Researcher: How does a nanobody grip a mostly helical surface where greasy side chains sit among polar and charged ones? Covering the former sheds water favorably, but burying the latter is costly unless they find partners. The target is a bacterial carboxymuconolactone decarboxylase family protein.

Target sequence: MSKTENGEKILSILNPGAAEQVKALLNDIAPDFAKIFVEFPFGTIYARENLDLRSREIATLAALVTKGTAPGEIKTHIVCALNAGLTREEIVEIIMQMAVYAGFPEAISGLALAKEVFTELDAQ

Starting nanobody: EVQLVESGGGQVETGGSLRLSCQASGSTFDLKVMAWFRQRPGKEREFVATIQLNTGIRTYGSSVKGRFTISRDNAKSTVYLQMNSLKPEDTAVYYCYAASLDDESWGQGTQVTVSS

Modeller: All structures and binding outcomes here are computed predictions, not measurements. Numbering is sequential along each chain rather than by an antibody scheme, and residues are the binder's unless marked as the target's.

Researcher: Val33 in CDR1 rests against target Ser12 and Ile13. How does V33H alter recognition?

Modeller: Predicted recognition worsens sharply. No reliable pose emerges, so I can only infer that the ring fits poorly where valine sits.

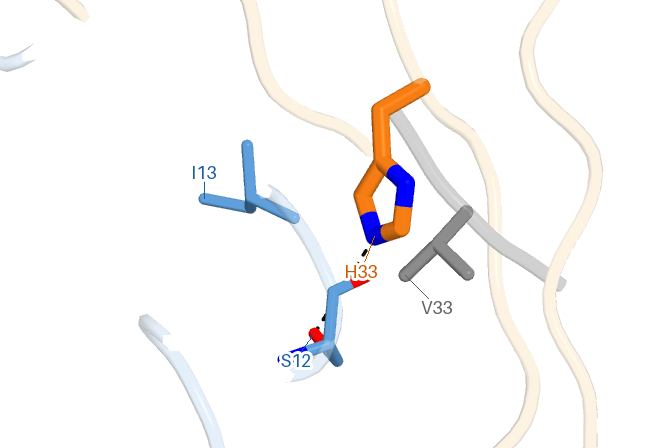
V33H beside target Ser12 and Ile13, with the old side chain gray, the new one orange and target residues blue. Dashes in these pictures mark polar contacts in a single prediction; the text follows the consensus of the predictions, so the two can differ.

Researcher: V33P/S100D changes that valine and CDR3's Ser100, which grazes target Lys9 and Ile13. Would it bind better or worse than the parent sequence, our best so far?

Modeller: Far worse, by prediction, with no trustworthy placement. Proline may distort the backbone, but this design cannot separate the swaps.

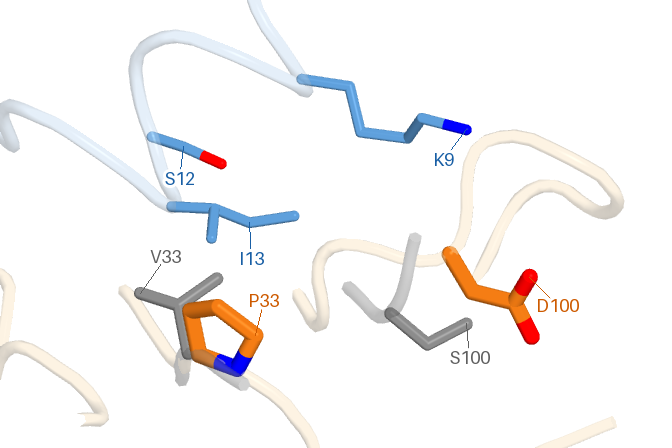
V33P/S100D laid onto the earlier pose, with target Lys9, Ser12 and Ile13.

Researcher: In CDR2, Thr55 hydrogen-bonds to target Asn83 and Thr59 lies against target Pro16. Which direction does binding move with T55E/T59S?

Modeller: Steeply downward in the model, and the pose is uncertain. A longer, charged side chain at 55 or the missing methyl at 59 could be responsible.

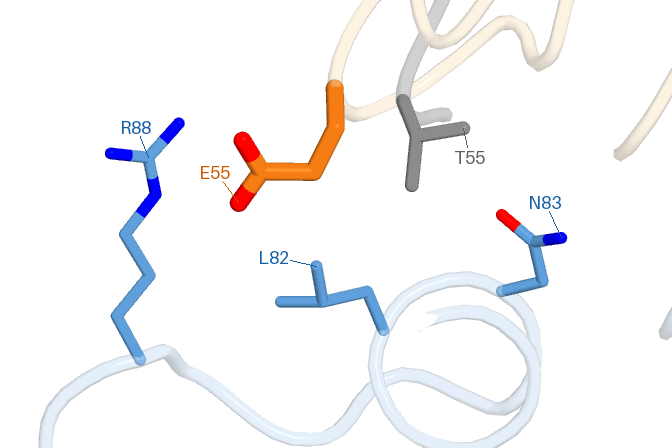
T55E with target Leu82, Asn83 and Arg88.

Researcher: Tyr97 in CDR3 leans on target Ser12. How does Y97F stack up against the parent sequence?

Modeller: Far behind in predicted binding. Phenylalanine only skims that serine, so the hydroxyl seems important for the contact. Glu46 no longer lies near the like-charged target Glu20, but that does not compensate.

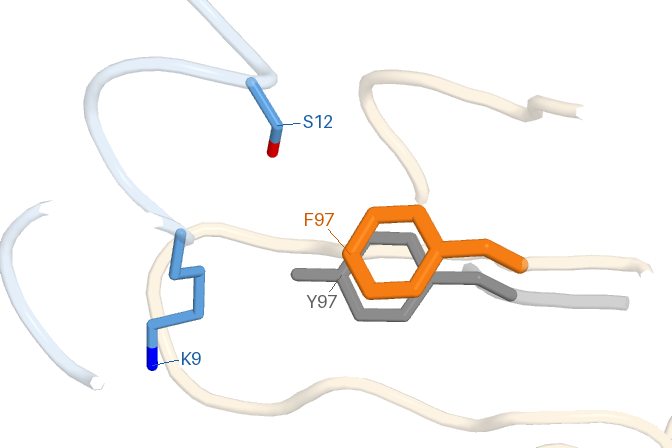
Y97F with target Lys9 and Ser12.

Researcher: Glu104 in CDR3 hardly reaches target Met1 and Lys9. What does E104P do to recognition?

Modeller: Predicted recognition is essentially unchanged. Proline settles against target Lys9, and the Asp102 backbone gains a hydrogen bond to that lysine, without evident benefit. The starting sequence remains the parent.

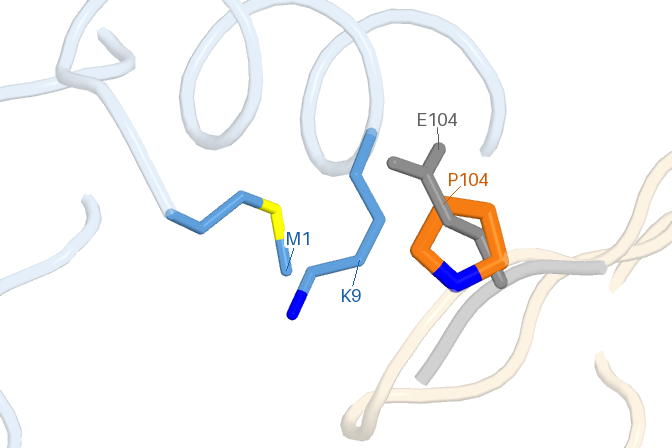
E104P with target Met1 and Lys9.

Researcher: T55N/E104D replaces the threonine bonded to target Asn83 and that same loosely engaged glutamate. Better or worse?

Modeller: Predicted binding is better, and this becomes the parent sequence. Asn55 hydrogen-bonds to both target Asn83 and the backbone of target Leu82. Asp104 lies against target Lys9, which also bonds to the Asp102 backbone. Ala99 meets target Ile13, and Glu46 is clear of target Glu20. The amide's extra bond plausibly helps, though neither swap can take the credit alone.

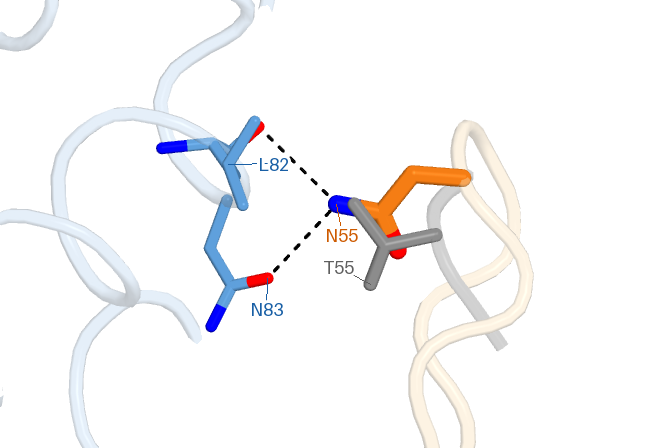
T55N with target Leu82 and Asn83.

Researcher: Arg58 in CDR2 hydrogen-bonds through its backbone to target Gln124. Which way does binding move with R58N?

Modeller: Downward, in the prediction. Asparagine loses the bond and scarcely meets the glutamine, suggesting that the side chain influences where this backbone lies.

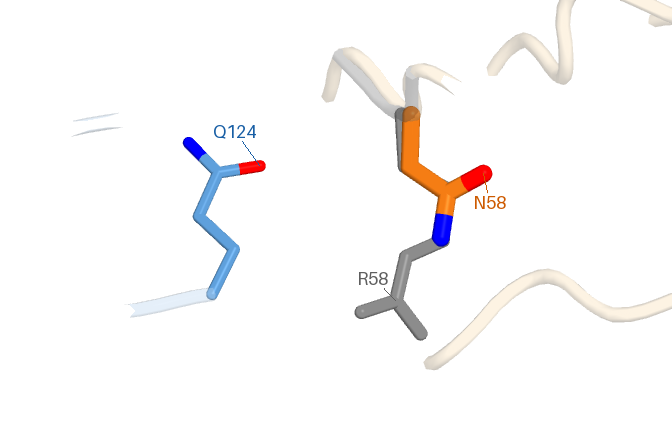
R58N with target Gln124.

Researcher: Neighboring Ile57 nestles against target Leu82 and Leu121. How does I57L compare?

Modeller: It falls behind in modelled binding. Leucine keeps only target Leu121, and Arg58 loses its bond to target Gln124. The isomers are similarly greasy, so the position of the branch probably matters.

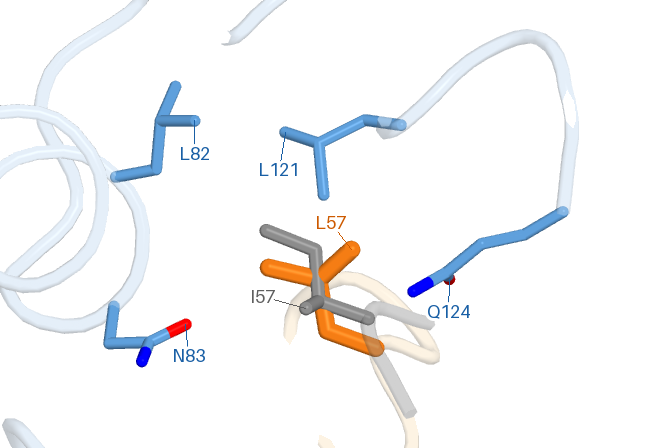
I57L with target Leu82, Asn83, Leu121 and Gln124.

Researcher: Back at Arg58 and its backbone bond to target Gln124, how does R58K alter recognition?

Modeller: It is predicted to stay about the same, so arginine remains. Lysine, also long and positive, preserves the bond. A salt bridge from framework Glu44 to target Lys23 disappears at no apparent cost.

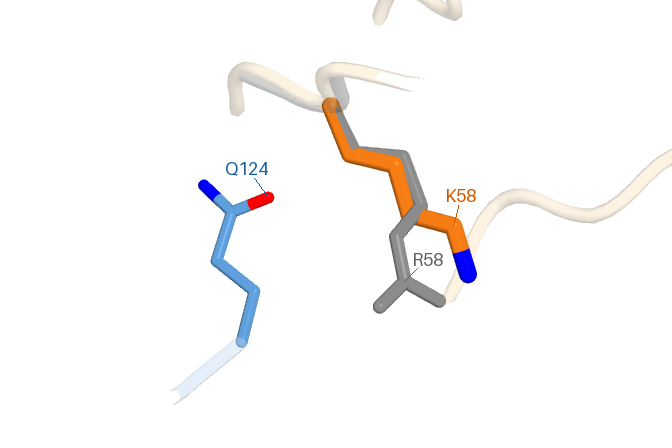
R58K with target Gln124.

Researcher: R58Y/T59I changes that arginine and the threonine on target Pro16. Would it bind better or worse?

Modeller: Worse than the parent sequence, the model says. Tyr58 keeps the backbone bond and adds packing against target Gln124, while Ile59 still covers the proline. These contacts do not explain the loss.

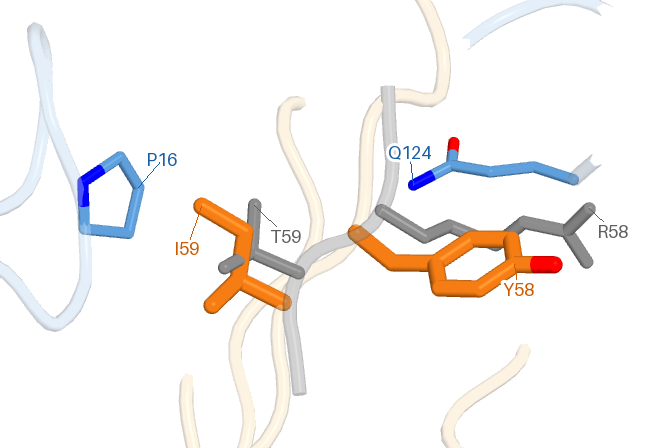
R58Y/T59I with target Pro16 and Gln124.

Researcher: Ser100 just brushes target Lys9 and Ile13. Where does binding go with S100D alone?

Modeller: Predicted binding stays flat, and serine is retained. Aspartate is equally peripheral. That points toward proline as the trouble in V33P/S100D, although the parent sequence has since changed.

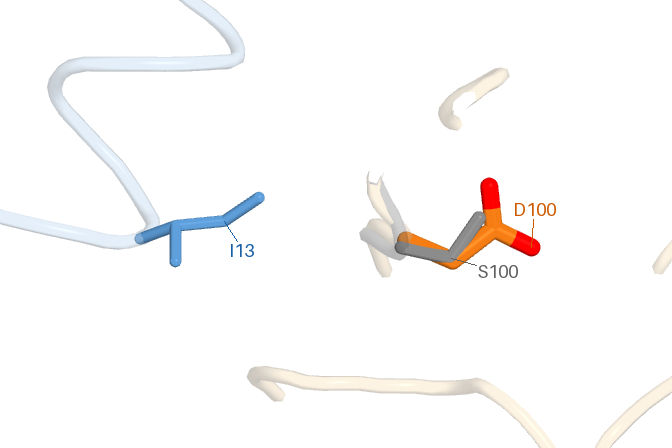
S100D with target Ile13.

Researcher: Asp102 in CDR3 bonds to target Lys9 through its backbone. How does D102A stack up?

Modeller: Roughly level in the prediction, and it is not carried forward. Alanine makes the same backbone bond, so the carboxylate looks dispensable.

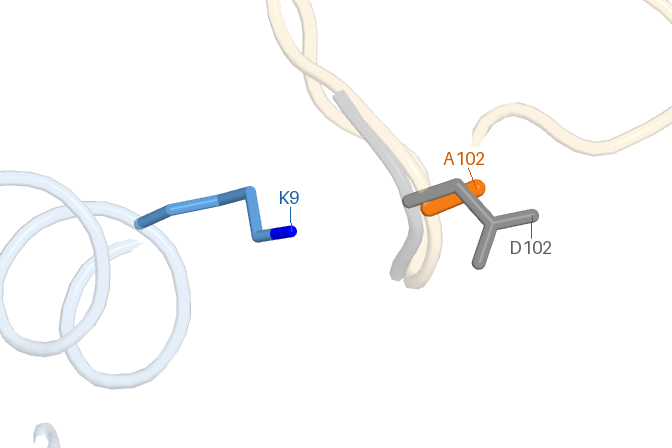
D102A with target Lys9.

Researcher: Val33 now rests on target Ile13, and Asp104 on target Lys9. How does V33P/D104A affect recognition?

Modeller: Modelled recognition worsens greatly, with no dependable pose. Both designs containing Pro33 share this result, which casts suspicion on proline, though trimming Asp104 may contribute.

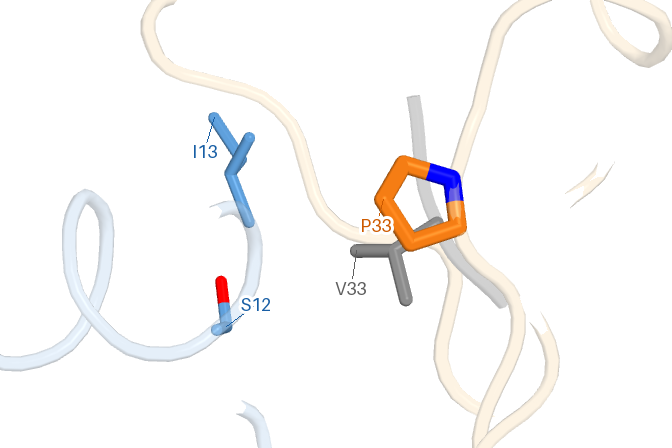
V33P with target Ser12 and Ile13.

Researcher: Would V33N, replacing that valine against target Ile13, bind better or worse?

Modeller: Neither; predicted binding is about the same, and valine stays. Asn33 hydrogen-bonds to the side chain and backbone of target Ser12, and Asn54 gains a bond to the backbone of target Asn83. These bonds may merely repay the lost packing and the cost of stripping water from an amide.

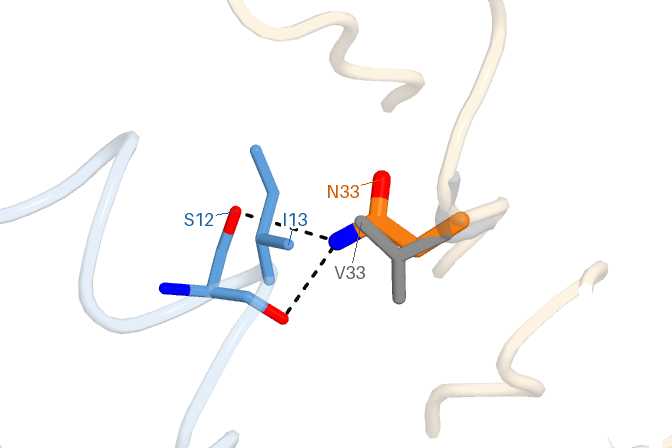
V33N with target Ser12 and Ile13.

Researcher: Asn55 bonds to target Asn83 and the backbone of target Leu82. Which direction does N55R take binding?

Modeller: Far downward, by prediction. Arginine loses both bonds and only grazes target Leu121 and Gln124. The pose shifts: Lys32, Glu44 and Phe47 lose contacts, while Gln52, Tyr97 and Asp104 gain some, including a salt bridge from Asp104 to target Lys9. Arginine is probably too long for asparagine's niche.

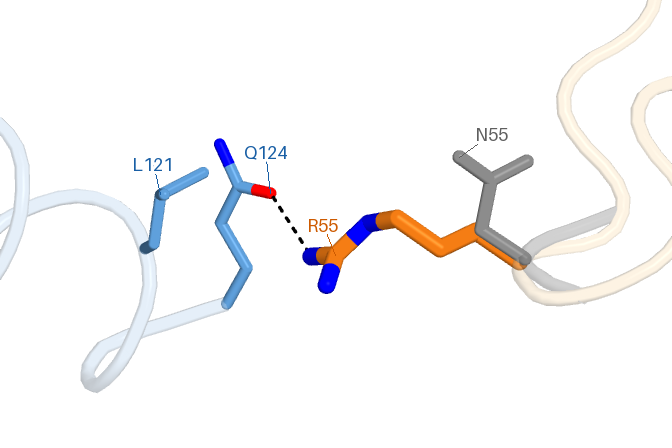
N55R with target Leu121 and Gln124, the old binder laid onto the new pose.

Researcher: Gln52 in CDR2 now bonds to the backbone of target Ile13 and touches target Asn83. How does Q52N compare with the parent sequence?

Modeller: Ahead in predicted binding, so it is carried forward. Asn52 trades those contacts for a hydrogen bond to target Asn83. Being one methylene shorter seems to place the amide well for that partner.

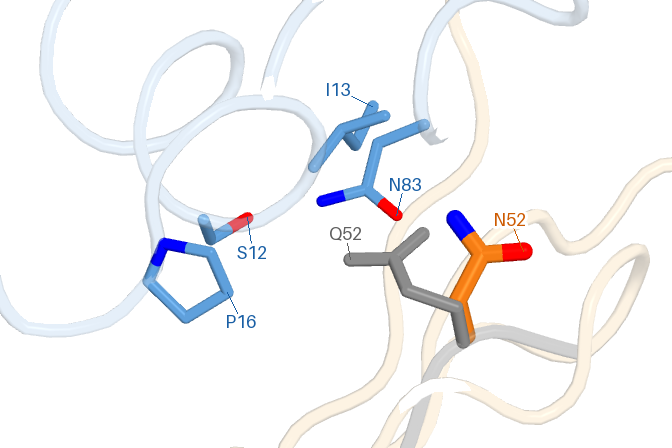
Q52N with target Ser12, Ile13, Pro16 and Asn83.

Researcher: Thr50 in CDR2 sits against target Pro16, and Asn52 has its bond to target Asn83. How does T50I/N52V alter recognition?

Modeller: It worsens markedly in the model. Ile50 reaches target Ser12 as well as the proline, while Val52 touches target Asn83 without a hydrogen bond. The lost bond, crowding at 50, or both could explain it.

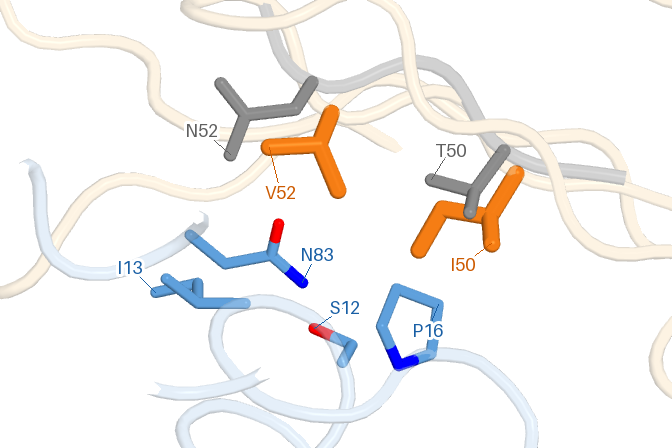
T50I/N52V with target Ser12, Ile13, Pro16 and Asn83.

Researcher: And T50S, at that same contact with target Pro16: better or worse?

Modeller: Better, by prediction, and it joins the parent sequence. Serine still lies against the proline, so the contacts offer no clear explanation. Dropping a methyl may let the surfaces settle together more easily.

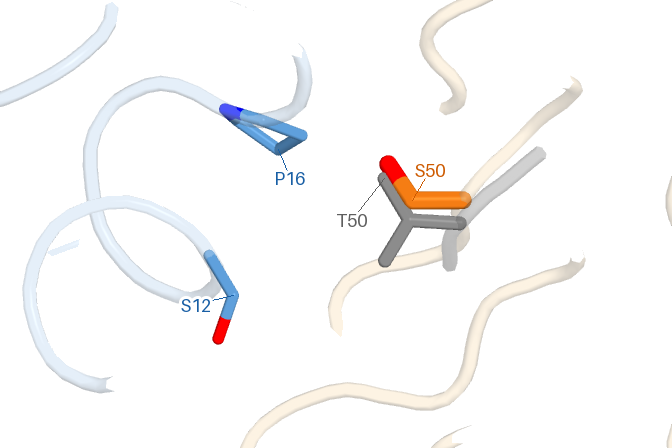
T50S with target Ser12 and Pro16.

Researcher: Here Val33 contacts target Ser12 and Ile13, while Asp103 in CDR3 skims target Met1 and Lys9. Which way does binding move with V33F/D103Q?

Modeller: Sharply downward in the prediction. Phe33 keeps valine's partners and adds target Pro16, and Gln103 brushes the lysine. However, Tyr97 loses its packing and hydrogen bond with target Ser12, and Phe47 leaves target Glu20. The ring may wedge the surfaces apart, consistent with V33H, though its effect is not isolated.

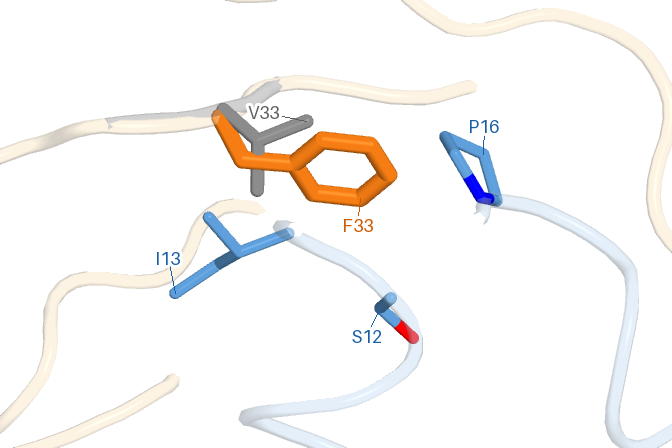
V33F with target Ser12, Ile13 and Pro16.

Researcher: Which design is best overall?

Modeller: The one carrying T50S/Q52N/T55N/E104D. It is predicted to bind far better than the start, and its interface is modelled with confidence.

Final sequence: EVQLVESGGGQVETGGSLRLSCQASGSTFDLKVMAWFRQRPGKEREFVASINLNNGIRTYGSSVKGRFTISRDNAKSTVYLQMNSLKPEDTAVYYCYAASLDDDSWGQGTQVTVSS

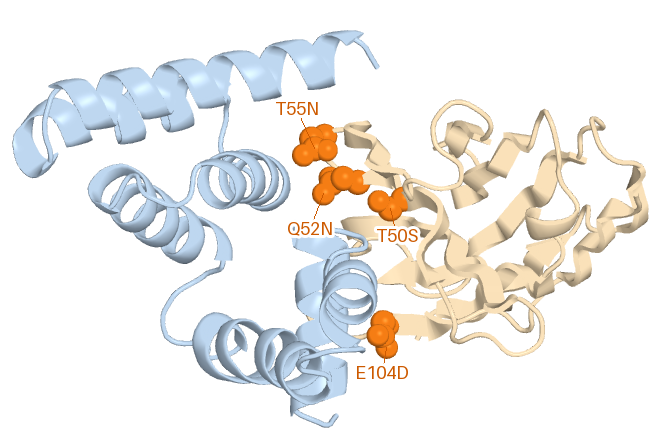
The whole final complex, target pale blue and binder pale orange, with side chains that differ from the start as orange spheres.

Researcher: What does this target want from a binder?

Modeller: The predictions favor compact, well-placed side chains in CDR2. Asparagines at 52 and 55 both hydrogen-bond to target Asn83, a small serine at 50 joins Thr59 against target Pro16, and isoleucine at 57 covers target Leu82 and Leu121. Either arginine or lysine at 58 supports the backbone bond to target Gln124.

Around target Ser12 and Ile13, they favor a modest side chain at 33, valine or asparagine, and Tyr97 with its hydroxyl, while Lys32 adds packing. CDR3 holds target Lys9 through Asp104 and the backbones of Leu101 and Asp102, with some side-chain freedom at 100 and 102. The framework takes part too, with Phe37 and Phe47 against target Glu20 and Glu44 paired with target Lys23.

The predictions argue against rings at 33, long charged residues at 55, leucine at 57, asparagine at 58 and greasy replacements at 50 and 52 together, though several of these warnings rest on paired swaps. They also give little reason to chase extra contacts when the price is an existing hydrogen bond to target Ser12 or Asn83.